# A nanobody against a transglutaminase-like protein from Pseudarcicella hirudinis

The surface this nanobody covers is built around a strand near the C-terminus of its target, a transglutaminase-like domain-containing protein from Pseudarcicella hirudinis. It is rich in lysine and arginine, with aromatic and aliphatic side chains among them. Structures and outcomes here are computed rather than measured, with binding predicted from modelled interfaces.

Target sequence: MKHYFQKPKASDLIEMPSFDKLRTFSRICGVIPKAASQAEKLSEQFKGKPLRTTLFSVYKFCRENINYREDAQGIEQIRLPSQTWYDRKRGVDCEDFAIFCSAILINLKIPHRVCMVDYGNGWQHVLILIPSKNCNYILDPVNPGFNKLKAYKRIKYQSF

Starting nanobody: QVQLVESGGGLVQAGGSLTLSCVASGRTSSLNAMGWFRQAPGKEREFVAAINRLDGSTNYADSVKGRFTISRDDAKNTVYLQMNSLKPEETAVYYCAASEIYDRTFIAKNFDYWGQGTQVTVSS

Predicted starting complex, target first:
């Protein structure tokens, strides 16, 4: 069944100027509680699995169904999950994937950290870190490899 | 909104050991970087050690590697600096510092919150 989401509302797409990345990150984190309410139906398919398998399944689902496309220059577009699903073939940016994945993880009751990363040329990427007993997992569907964190200069996060 | 309180400073003989503690209070859930700087008389404030609360990784100034260890207790919002094999030149005021951003340049201006400092005196 492919009817995971209602038709997106106007409030499911937020546009912001791109010059203040920390304010953008604050807004990304601020929408995640509302985003979680949209992902309940989709999240059911990931229940009942060990943590690593669950994270890989979410990663694979995103890779197989949602295309990546950078936002237009000068404008940040922040999508709640219904809007990300609607736009999935045209493509969405890293923050949209992070919101989508965080919404799923909240429904699965998996504690995680949404991270904004600067690889050396400014704040450029958003991804999820999931703490575990013996290691941390990375959920970043934009990365072609599962469970990868590229070396970074700066990182900021918020816990969920 | 974040308050940092150091403790554990004092007088110690050269070659001795000392443990500093820093307790964070207030809105601590978004703190990522916590660490230590020190300032000797007549010198600039210098980086000593930091811990990344995201993943537990640590970084040290070259002058203290192998002798100092930074650690944390997240349940207590506390960071520790274990200082072994202390040298007289390590006499300084030690400051706890914190930021919501872990920045690998480790310069003082990138830390948003500071403690009042605790004096460490290493006698010859």
């Amino acid at each position: 069944m492919k009817h995971y989401f209602q038709k997106p509302k106007a409030s499911d797409l937020i546009e912001m100027p791109s010059f203040d990345k920390l304010r953008t990150f604050s807004r990304i984190c601020g929408v995640i509680p509302k985003a979680a309410s949209q992902a309940e139906k989709l999240s059911e398919q990931f229940k009942g699995k060990p943590l690593r398998t669950t994270l890989f399944s979410v990663y694979k689902f995103c890779r197989e169904n949602i295309n990546y496309r950078e936002d237009a220059q000068g404008i940040e577009q922040i999508r709640l999950p219904s809007q990300t699903w609607y736009d999935r073939k045209r493509g969405v940016d890293c923050e949209d994937f992070a919101i989508f994945c965080s919404a799923i993880l909240i429904n699965l009751k998996i504690p995680h950290r949404v991270c904004m990363v600067d690889y050396g040329n400014g704040w450029q990427h958003v991804l999820i870190l999931i703490p575990s007993k013996n290691c941390n997992y990375i959920l970043d569907p934009v990365n072609p490899g599962f469970n990868k964190l590229k070396a970074y200069k700066r990182i900021k996060y918020q816990s969920f | 909104q974040v308050q940092l309180v150091e403790s554990g400073g004092g007088l110690v003989q050269a070659g001795g050991s000392l443990t500093l503690s820093c307790v964070a209070s207030g809105r601590t859930s978004s703190l990522n970087a916590m660490g230590w700087f020190r300032q000797a008389p007549g010198k600039e404030r210098e980086f000593v050690a930091a811990i990344n609360r995201l993943d537990g990784s640590t970084n040290y100034a070259d002058s203290v590697k192998g002798r100092f260890t930074i650690s944390r207790d997240d349940a207590k919002n506390t960071v520790y600096l274990q200082m072994n094999s202390l040298k007289p030149e390590e006499t300084a005021v030690y400051y706890c510092a914190a930021s919501e951003i872990y920045d690998r340049t480790f310069i003082a201006k990138n830390f948003d919150y500071w403690g009042q400092g605790t004096q460490v005196t290493v006698s010859s």

Numbering is sequential along each chain and follows no antibody scheme. At the start, the binder's CDR3 runs along target Tyr152 to Lys156, pairing backbone with backbone, and binder Glu100 forms a salt bridge with target Lys156. CDR1 lies against target Tyr157, while CDR2 reaches a hydrophobic patch around target Leu129 and Ile155. Each mutant is made from, and compared with, the current lead, initially this starting design.

## 1. Tyr102Phe and Asp103Ala

The Tyr102Phe, Asp103Ala mutant is predicted to underperform the current lead. In the lead's CDR3, Tyr102 makes a backbone hydrogen bond with target Ile155, and Asp103 packs against target Arg154. The mutant drops a hydroxyl and a negative charge beside a basic surface, and cannot be placed reliably on the target. Either loss could be responsible.

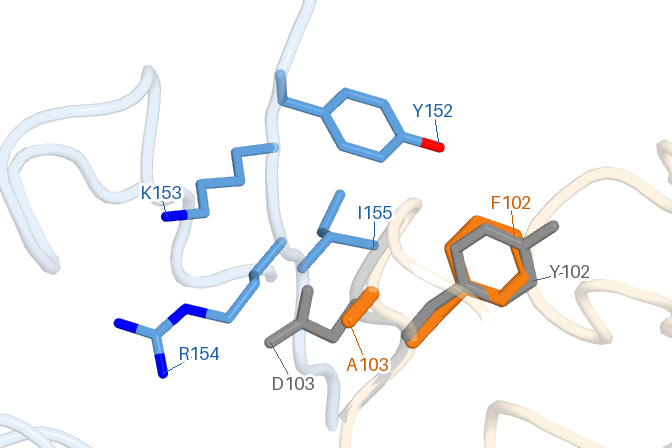
Tyr102Phe and Asp103Ala near target Tyr152 to Ile155, with old side chains gray, new ones orange and target residues blue. Here and below, any dashes link polar atoms that lie close in one sampled model; a bond that most other predictions lack is treated as absent in the text.

## 2. Arg104Thr

Per the model, Arg104Thr probably lowers affinity sharply. The binder's Arg104, in CDR3, lies across target Tyr152 and Lys153, hydrogen bonding to the backbone of the first and pairing its own backbone with the second. With threonine, no dependable complex emerges. Perhaps this design needs arginine's long reach to hold the end of the strand.

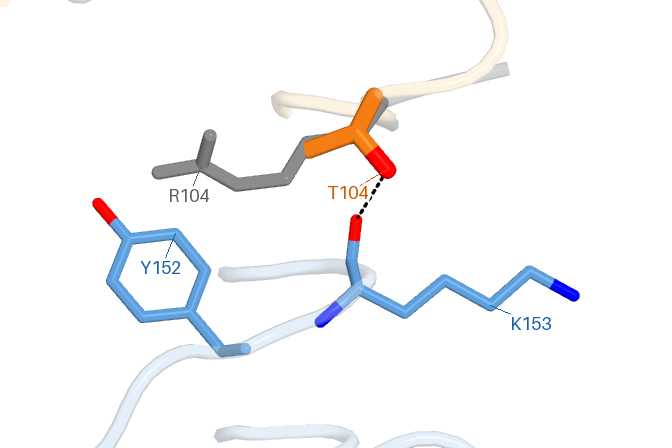
Arg104Thr beside target Tyr152 and Lys153.

## 3. Tyr102Arg

With Tyr102Arg included, the binder is expected to fall far short of the current lead. Arginine could in principle keep the backbone bond to target Ile155, yet the mutant's placement is uncertain. Trading an aromatic ring for a flexible, positive side chain plausibly suits this basic strand poorly.

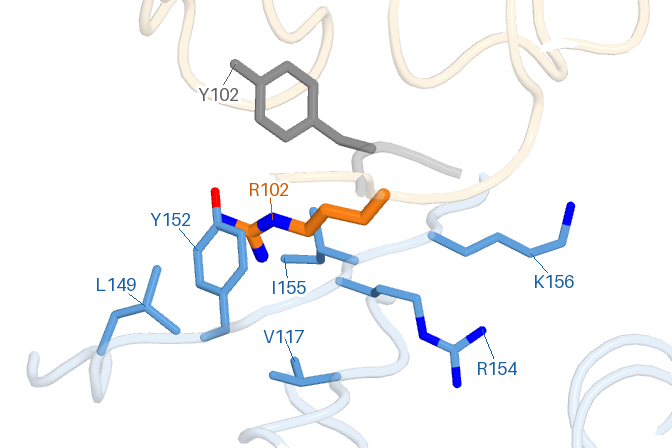
Tyr102Arg, overlaid on the lead's pose, near target Tyr152, Arg154, Ile155 and Lys156.

## 4. Leu54Ile

Carrying Leu54Ile, the binder forms a much weaker predicted interaction than the current lead. Leu54, in CDR2, nestles among target Arg113, Cys115, Leu129, Ile155 and Tyr157, and its backbone hydrogen bonds to Arg113. Isoleucine is just as hydrophobic but branches closer to the backbone, which may spoil the fit in this setting. The model offers no trustworthy arrangement to check that against.

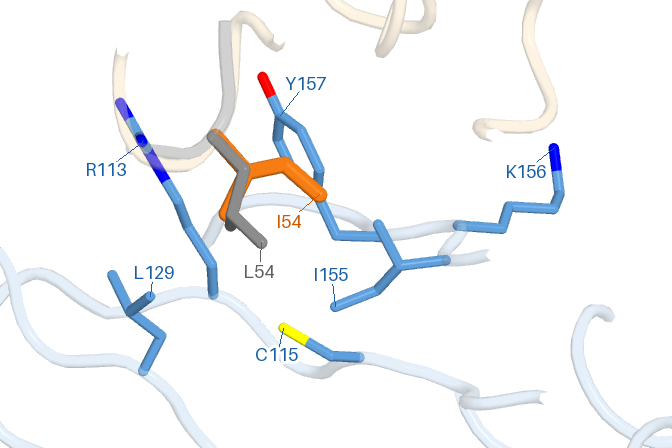
Leu54Ile, overlaid on the lead's pose, among target Arg113, Cys115, Leu129, Ile155 and Tyr157.

## 5. Arg104Asn

Bearing Arg104Asn, the binder is predicted to bind far less strongly, and its position on the target is left unresolved. Asparagine can donate hydrogen bonds but, like threonine, is probably too short to reproduce arginine's contacts with target Tyr152, on which the starting design seems to rely.

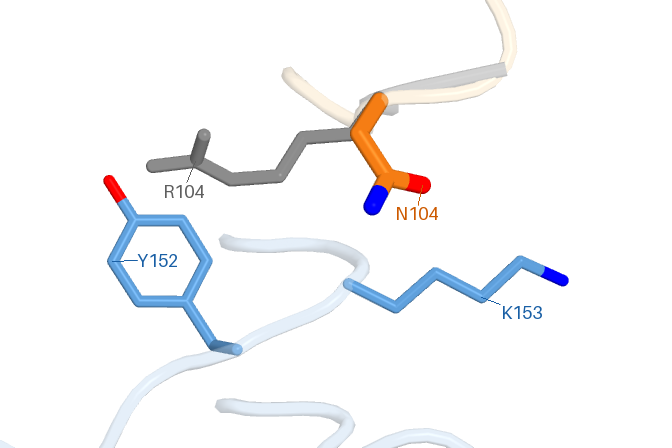
Arg104Asn, overlaid on the lead's pose, beside target Tyr152 and Lys153.

## 6. Tyr102Val

Should Tyr102Val be made, predicted recognition of the target deteriorates badly. Valine favors strands and might seem well suited to pairing with target Ile155, but no convincing complex results. Since this mutation adds no charge, the missing tyrosine side chain may itself matter, perhaps by shaping CDR3.

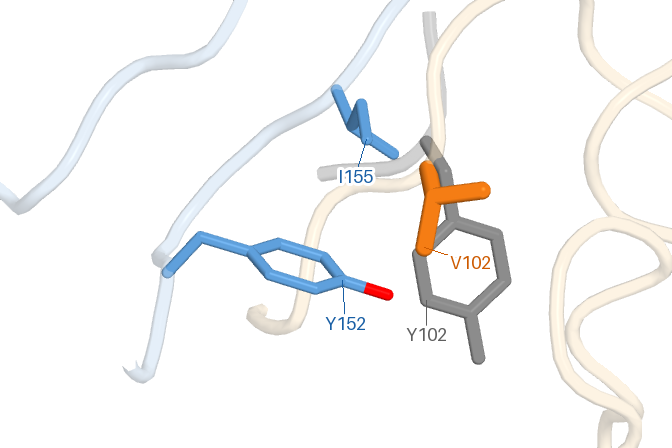
Tyr102Val near target Tyr152 and Ile155.

## 7. Asn32Ile and Leu54Ile

The Asn32Ile, Leu54Ile mutant outperforms the current lead in predicted binding and takes its place. In CDR1, Asn32 hydrogen bonded to the backbone of target Ile155 and rested on Tyr157. Ile32 gives up that bond and packs along Ile155, Lys156 and Tyr157. Binder Ile54 keeps target Ile155 and Tyr157 but leaves Arg113, Cys115 and Leu129, and its backbone now bonds to Asn136.

Other contacts shift too. Binder Ser29 gains a backbone hydrogen bond to target Tyr157, Tyr102 settles against target Tyr152, and Asp103 forms a salt bridge with target Lys153. Binder Arg53 loses its backbone bond to target Arg113, and Arg104 stops packing on target Tyr152.

Leu54Ile alone was strongly unfavorable, so Ile32 changes the picture, possibly by letting both isoleucines share one hydrophobic patch. Without Asn32Ile on its own, we cannot say whether Ile54 helps or is merely tolerated.

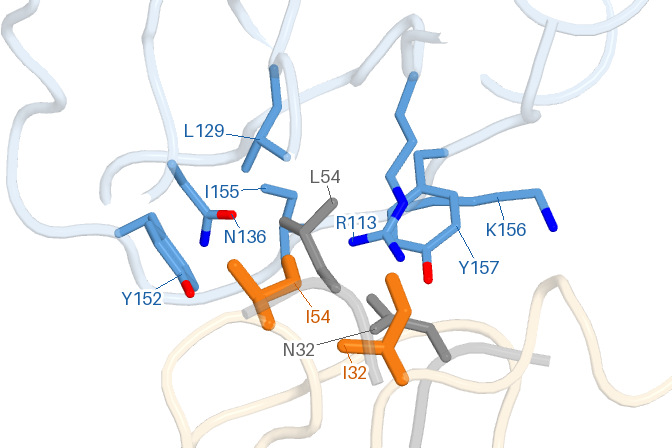
Asn32Ile and Leu54Ile around target Arg113, Leu129, Asn136, Ile155, Lys156 and Tyr157.

## 8. Asp55Asn

According to the model, Asp55Asn probably causes a large drop in affinity. Asp55, in the binder's CDR2, only grazes target Tyr152, so direct contacts do not explain why the mutant has no well-defined docking. Its negative charge may help near a basic surface, or support the loop's shape.

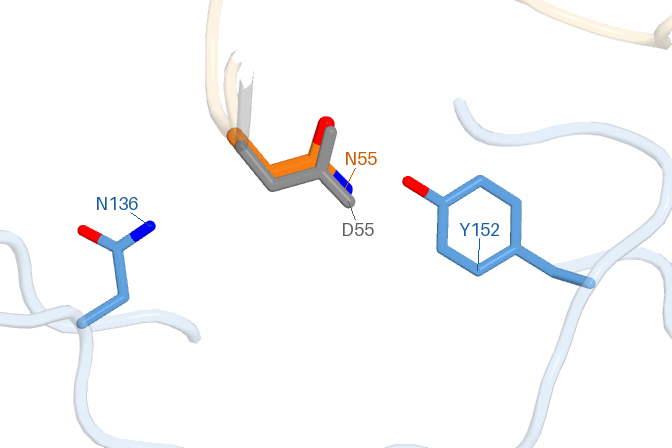
Asp55Asn, overlaid on the lead's pose, near target Asn136 and Tyr152.

## 9. Thr105Pro

As long as it includes Thr105Pro, the binder is expected to trail the current lead by a wide margin. Thr105 only brushes target Lys153, but it directly follows the CDR3 stretch that pairs with the strand. Proline removes a backbone NH and restricts the chain, which could distort that stretch and explain why the model cannot settle on a complex.

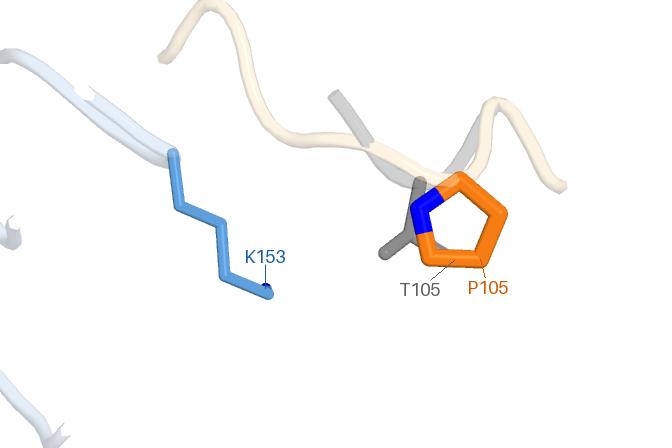
Thr105Pro, overlaid on the lead's pose, beside target Lys153.

## 10. Asn52Phe and Tyr102Ile

With Asn52Phe and Tyr102Ile, the computed interaction is far weaker than the current lead's. Both binder positions meet target Tyr152, Asn52 from CDR2 through a hydrogen bond and Tyr102 through packing. Phenylalanine cannot make that bond, and isoleucine lacks the ring. The mutant has no reliable placement, and the two effects cannot be separated.

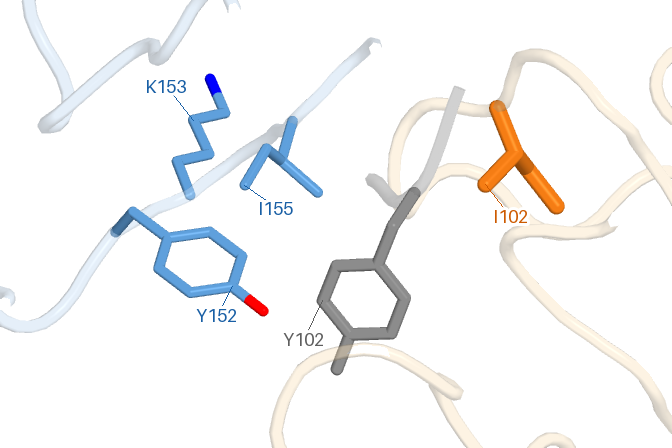
Tyr102Ile near target Tyr152, Lys153 and Ile155.

## 11. Ile101Leu

Bearing Ile101Leu, the binder is modelled to bind much less strongly. Ile101, in CDR3, fits against target Trp123, Arg154 and Lys156, and with leucine the docking becomes uncertain. The two are the same size, so shape is the likely issue: isoleucine's beta branch may fit this spot better and help keep the backbone extended.

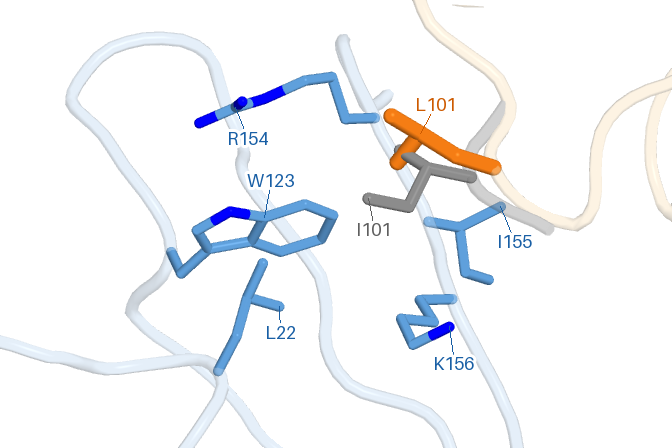
Ile101Leu near target Trp123, Arg154 and Lys156.

## 12. Leu31Gln

If Leu31Gln is made, recognition is predicted to worsen greatly. The binder's Leu31 has only marginal contact with target Tyr157 in the current lead, and the mutant gives no credible complex, so contacts say little. Leucine may help organize CDR1 in a way that polar glutamine cannot.

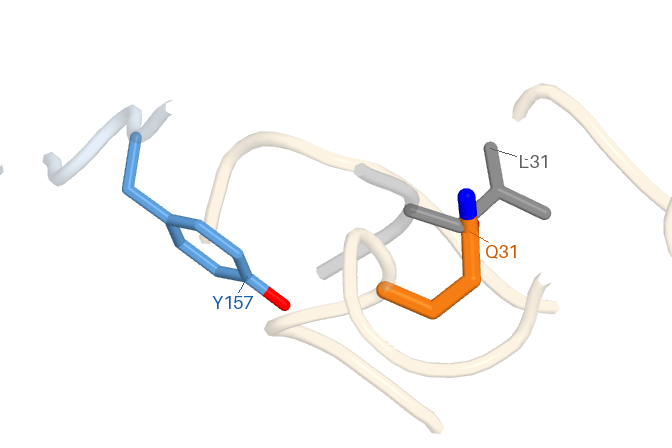
Leu31Gln beside target Tyr157.

## 13. Ile32Met

The Ile32Met mutant falls well below the current lead in predicted binding. Binder Ile32 lies along target Ile155, Lys156 and Tyr157, whereas the methionine version cannot be positioned with any certainty. Hydrophobicity alone seems insufficient, and a compact, branched side chain may fit better than a long, flexible one.

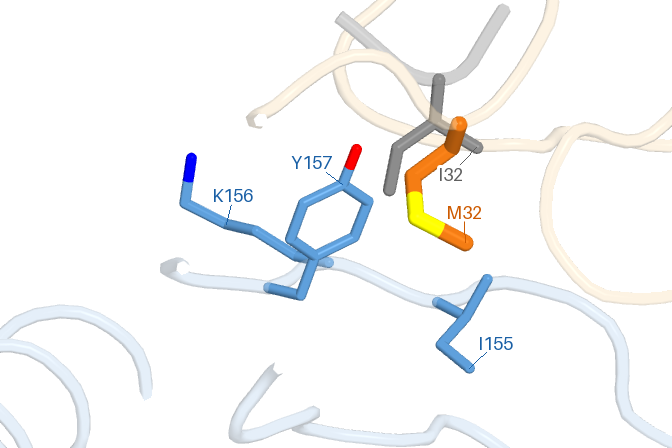
Ile32Met against target Ile155, Lys156 and Tyr157.

## 14. Arg104Thr

Per the model, Arg104Thr now probably boosts affinity, and this mutant becomes the current lead. Thr104 loses arginine's hydrogen bond to target Tyr152 but keeps the backbone pairing and packing with Lys153. Binder Thr105 gains a hydrogen bond to that lysine, while Ser29 loses its backbone bond to target Tyr157.

The same mutation was very costly in the starting design. Since the two isoleucines arrived, however, Arg104 no longer packs on target Tyr152, and binder Tyr102 and Asp103 have tightened their hold nearby. The arginine may thus have become dispensable, and removing a positive charge beside target Lys153 could now pay off.

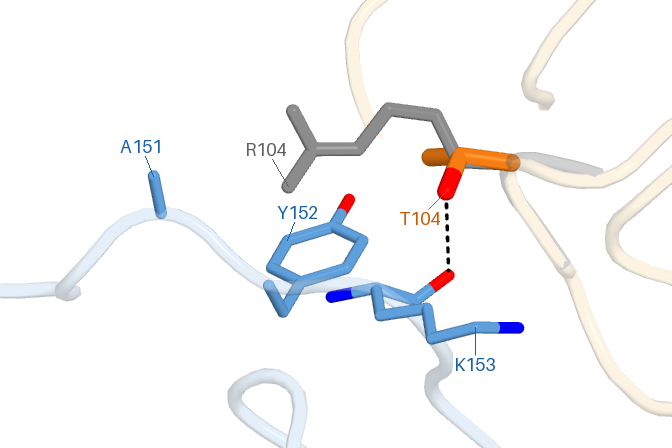
Arg104Thr near target Ala151, Tyr152 and Lys153.

## 15. Asp103Glu

With Asp103Glu in place, the binder is expected to lag far behind the current lead. Glu103 still packs against target Arg154, but the salt bridge to Lys153 is gone, as is binder Thr105's hydrogen bond to that lysine. The charge is unchanged, so the extra methylene probably carries the carboxylate out of position.

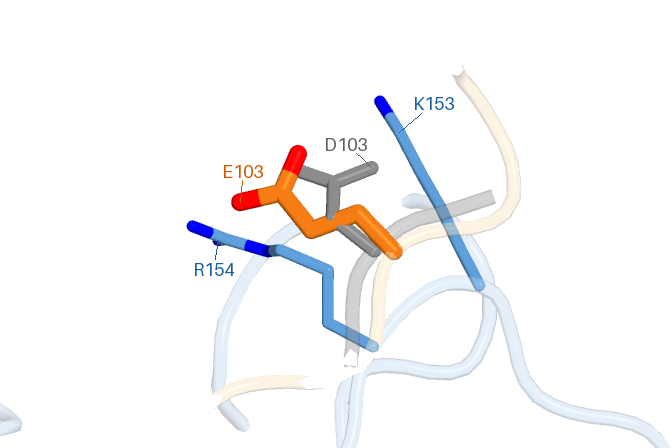
Asp103Glu beside target Lys153 and Arg154.

## 16. Ser29Glu

Carrying Ser29Glu, the binder forms a stronger predicted interaction, and the mutant becomes the current lead. Ser29, in CDR1, only skimmed target Tyr157 and Ser159. Glu29 forms a salt bridge with target Arg113, packs against and hydrogen bonds to Ser159, and restores the backbone bond to Tyr157. Here a longer, acidic side chain appears to reach partners that serine could not.

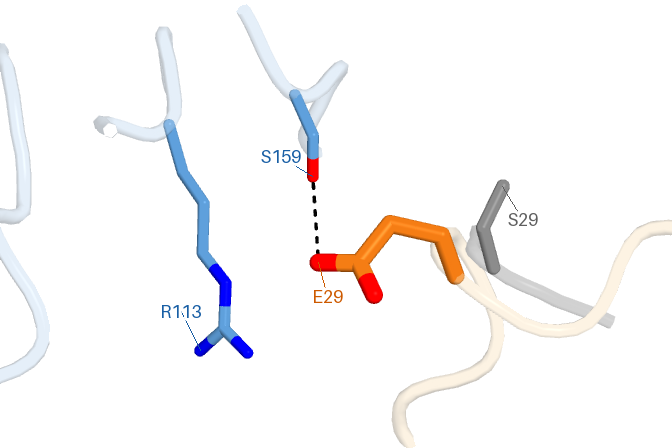
Ser29Glu with target Arg113 and Ser159.

## 17. Ser30Trp and Thr104Gln

Bearing Ser30Trp and Thr104Gln, the binder is predicted to bind far more weakly, with no dependable model of the complex. Binder Ser30 sits at the fringe of target Tyr157 and Gln158, where tryptophan could crowd CDR1. Glutamine could disturb the fit that binder Thr104 makes with target Lys153. Neither explanation can be singled out.

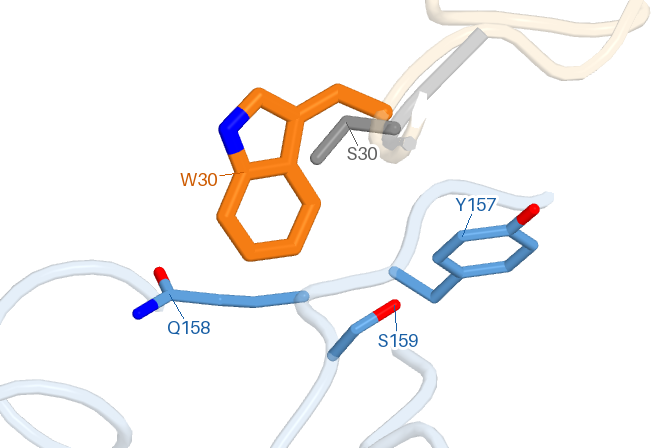
Ser30Trp, overlaid on the lead's pose, near target Tyr157, Gln158 and Ser159.

## 18. Asp103Ala

Should Asp103Ala be made, predicted recognition deteriorates steeply, and the binder's placement becomes doubtful. Alanine cannot form the salt bridge with target Lys153 and offers less surface to Arg154. Together with the glutamate result, this suggests that binder position 103 needs both aspartate's charge and its short reach.

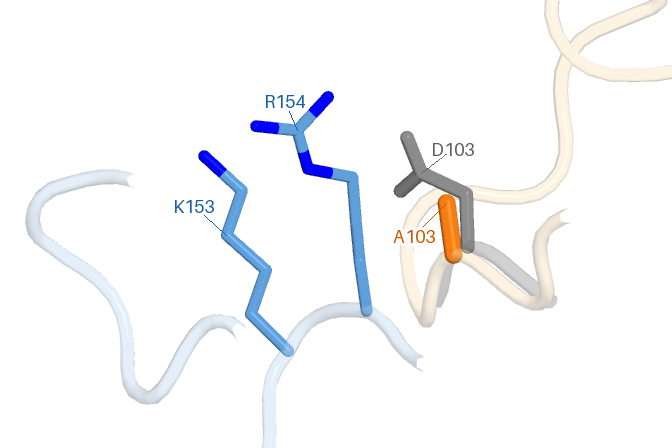
Asp103Ala beside target Lys153 and Arg154.

## What this target wants from a binder

The best design carries Ser29Glu, Asn32Ile, Leu54Ile and Arg104Thr. It is predicted to bind far better than the starting nanobody, and its interface is modelled with confidence.

Final nanobody: QVQLVESGGGLVQAGGSLTLSCVASGRTESLIAMGWFRQAPGKEREFVAAINRIDGSTNYADSVKGRFTISRDDAKNTVYLQMNSLKPEETAVYYCAASEIYDTTFIAKNFDYWGQGTQVTVSS

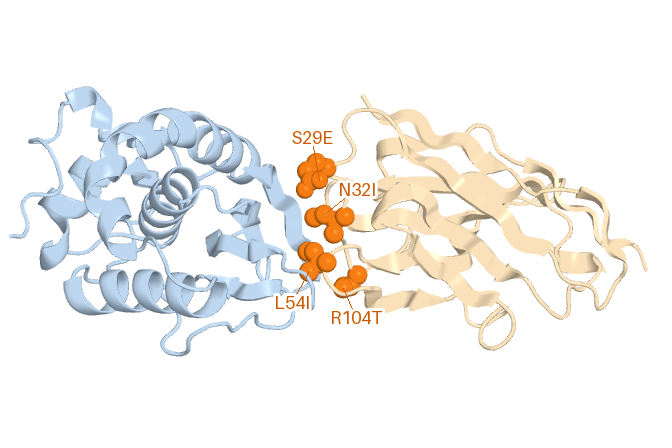
The final complex, with the target pale blue, the binder pale orange and side chains that differ from the start as orange spheres.

The predictions favor a CDR3 that pairs with the target's strand, through the backbones of binder Tyr102 and Thr104 opposite target Ile155 and Lys153. They also favor acidic side chains placed to meet the target's basic ones: Glu29 to Arg113, Glu100 to Lys156, and specifically aspartate at 103 to Lys153, which binder Thr105 also holds. Binder Arg53 remains close to the like charge of target Arg113, a possible liability that was not tested.

The hydrophobic contacts appear to need exact shapes. The models prefer binder Ile101 against target Trp123, and Ile32 with Ile54 over target Ile155 and Tyr157, with Ile54 also reaching Leu129 in the final complex. Target Tyr152 is met by the binder's aromatic Tyr102 and a hydrogen bond from Asn52.

The predictions argue against replacing Tyr102, putting proline at 105, or assuming that leucine, isoleucine and methionine are interchangeable. Even the binder's peripheral Leu31 and Asp55 seem worth keeping. Context matters too, since Ile54 appears in an improved design only alongside Ile32, and Thr104 is favored only once both are in place.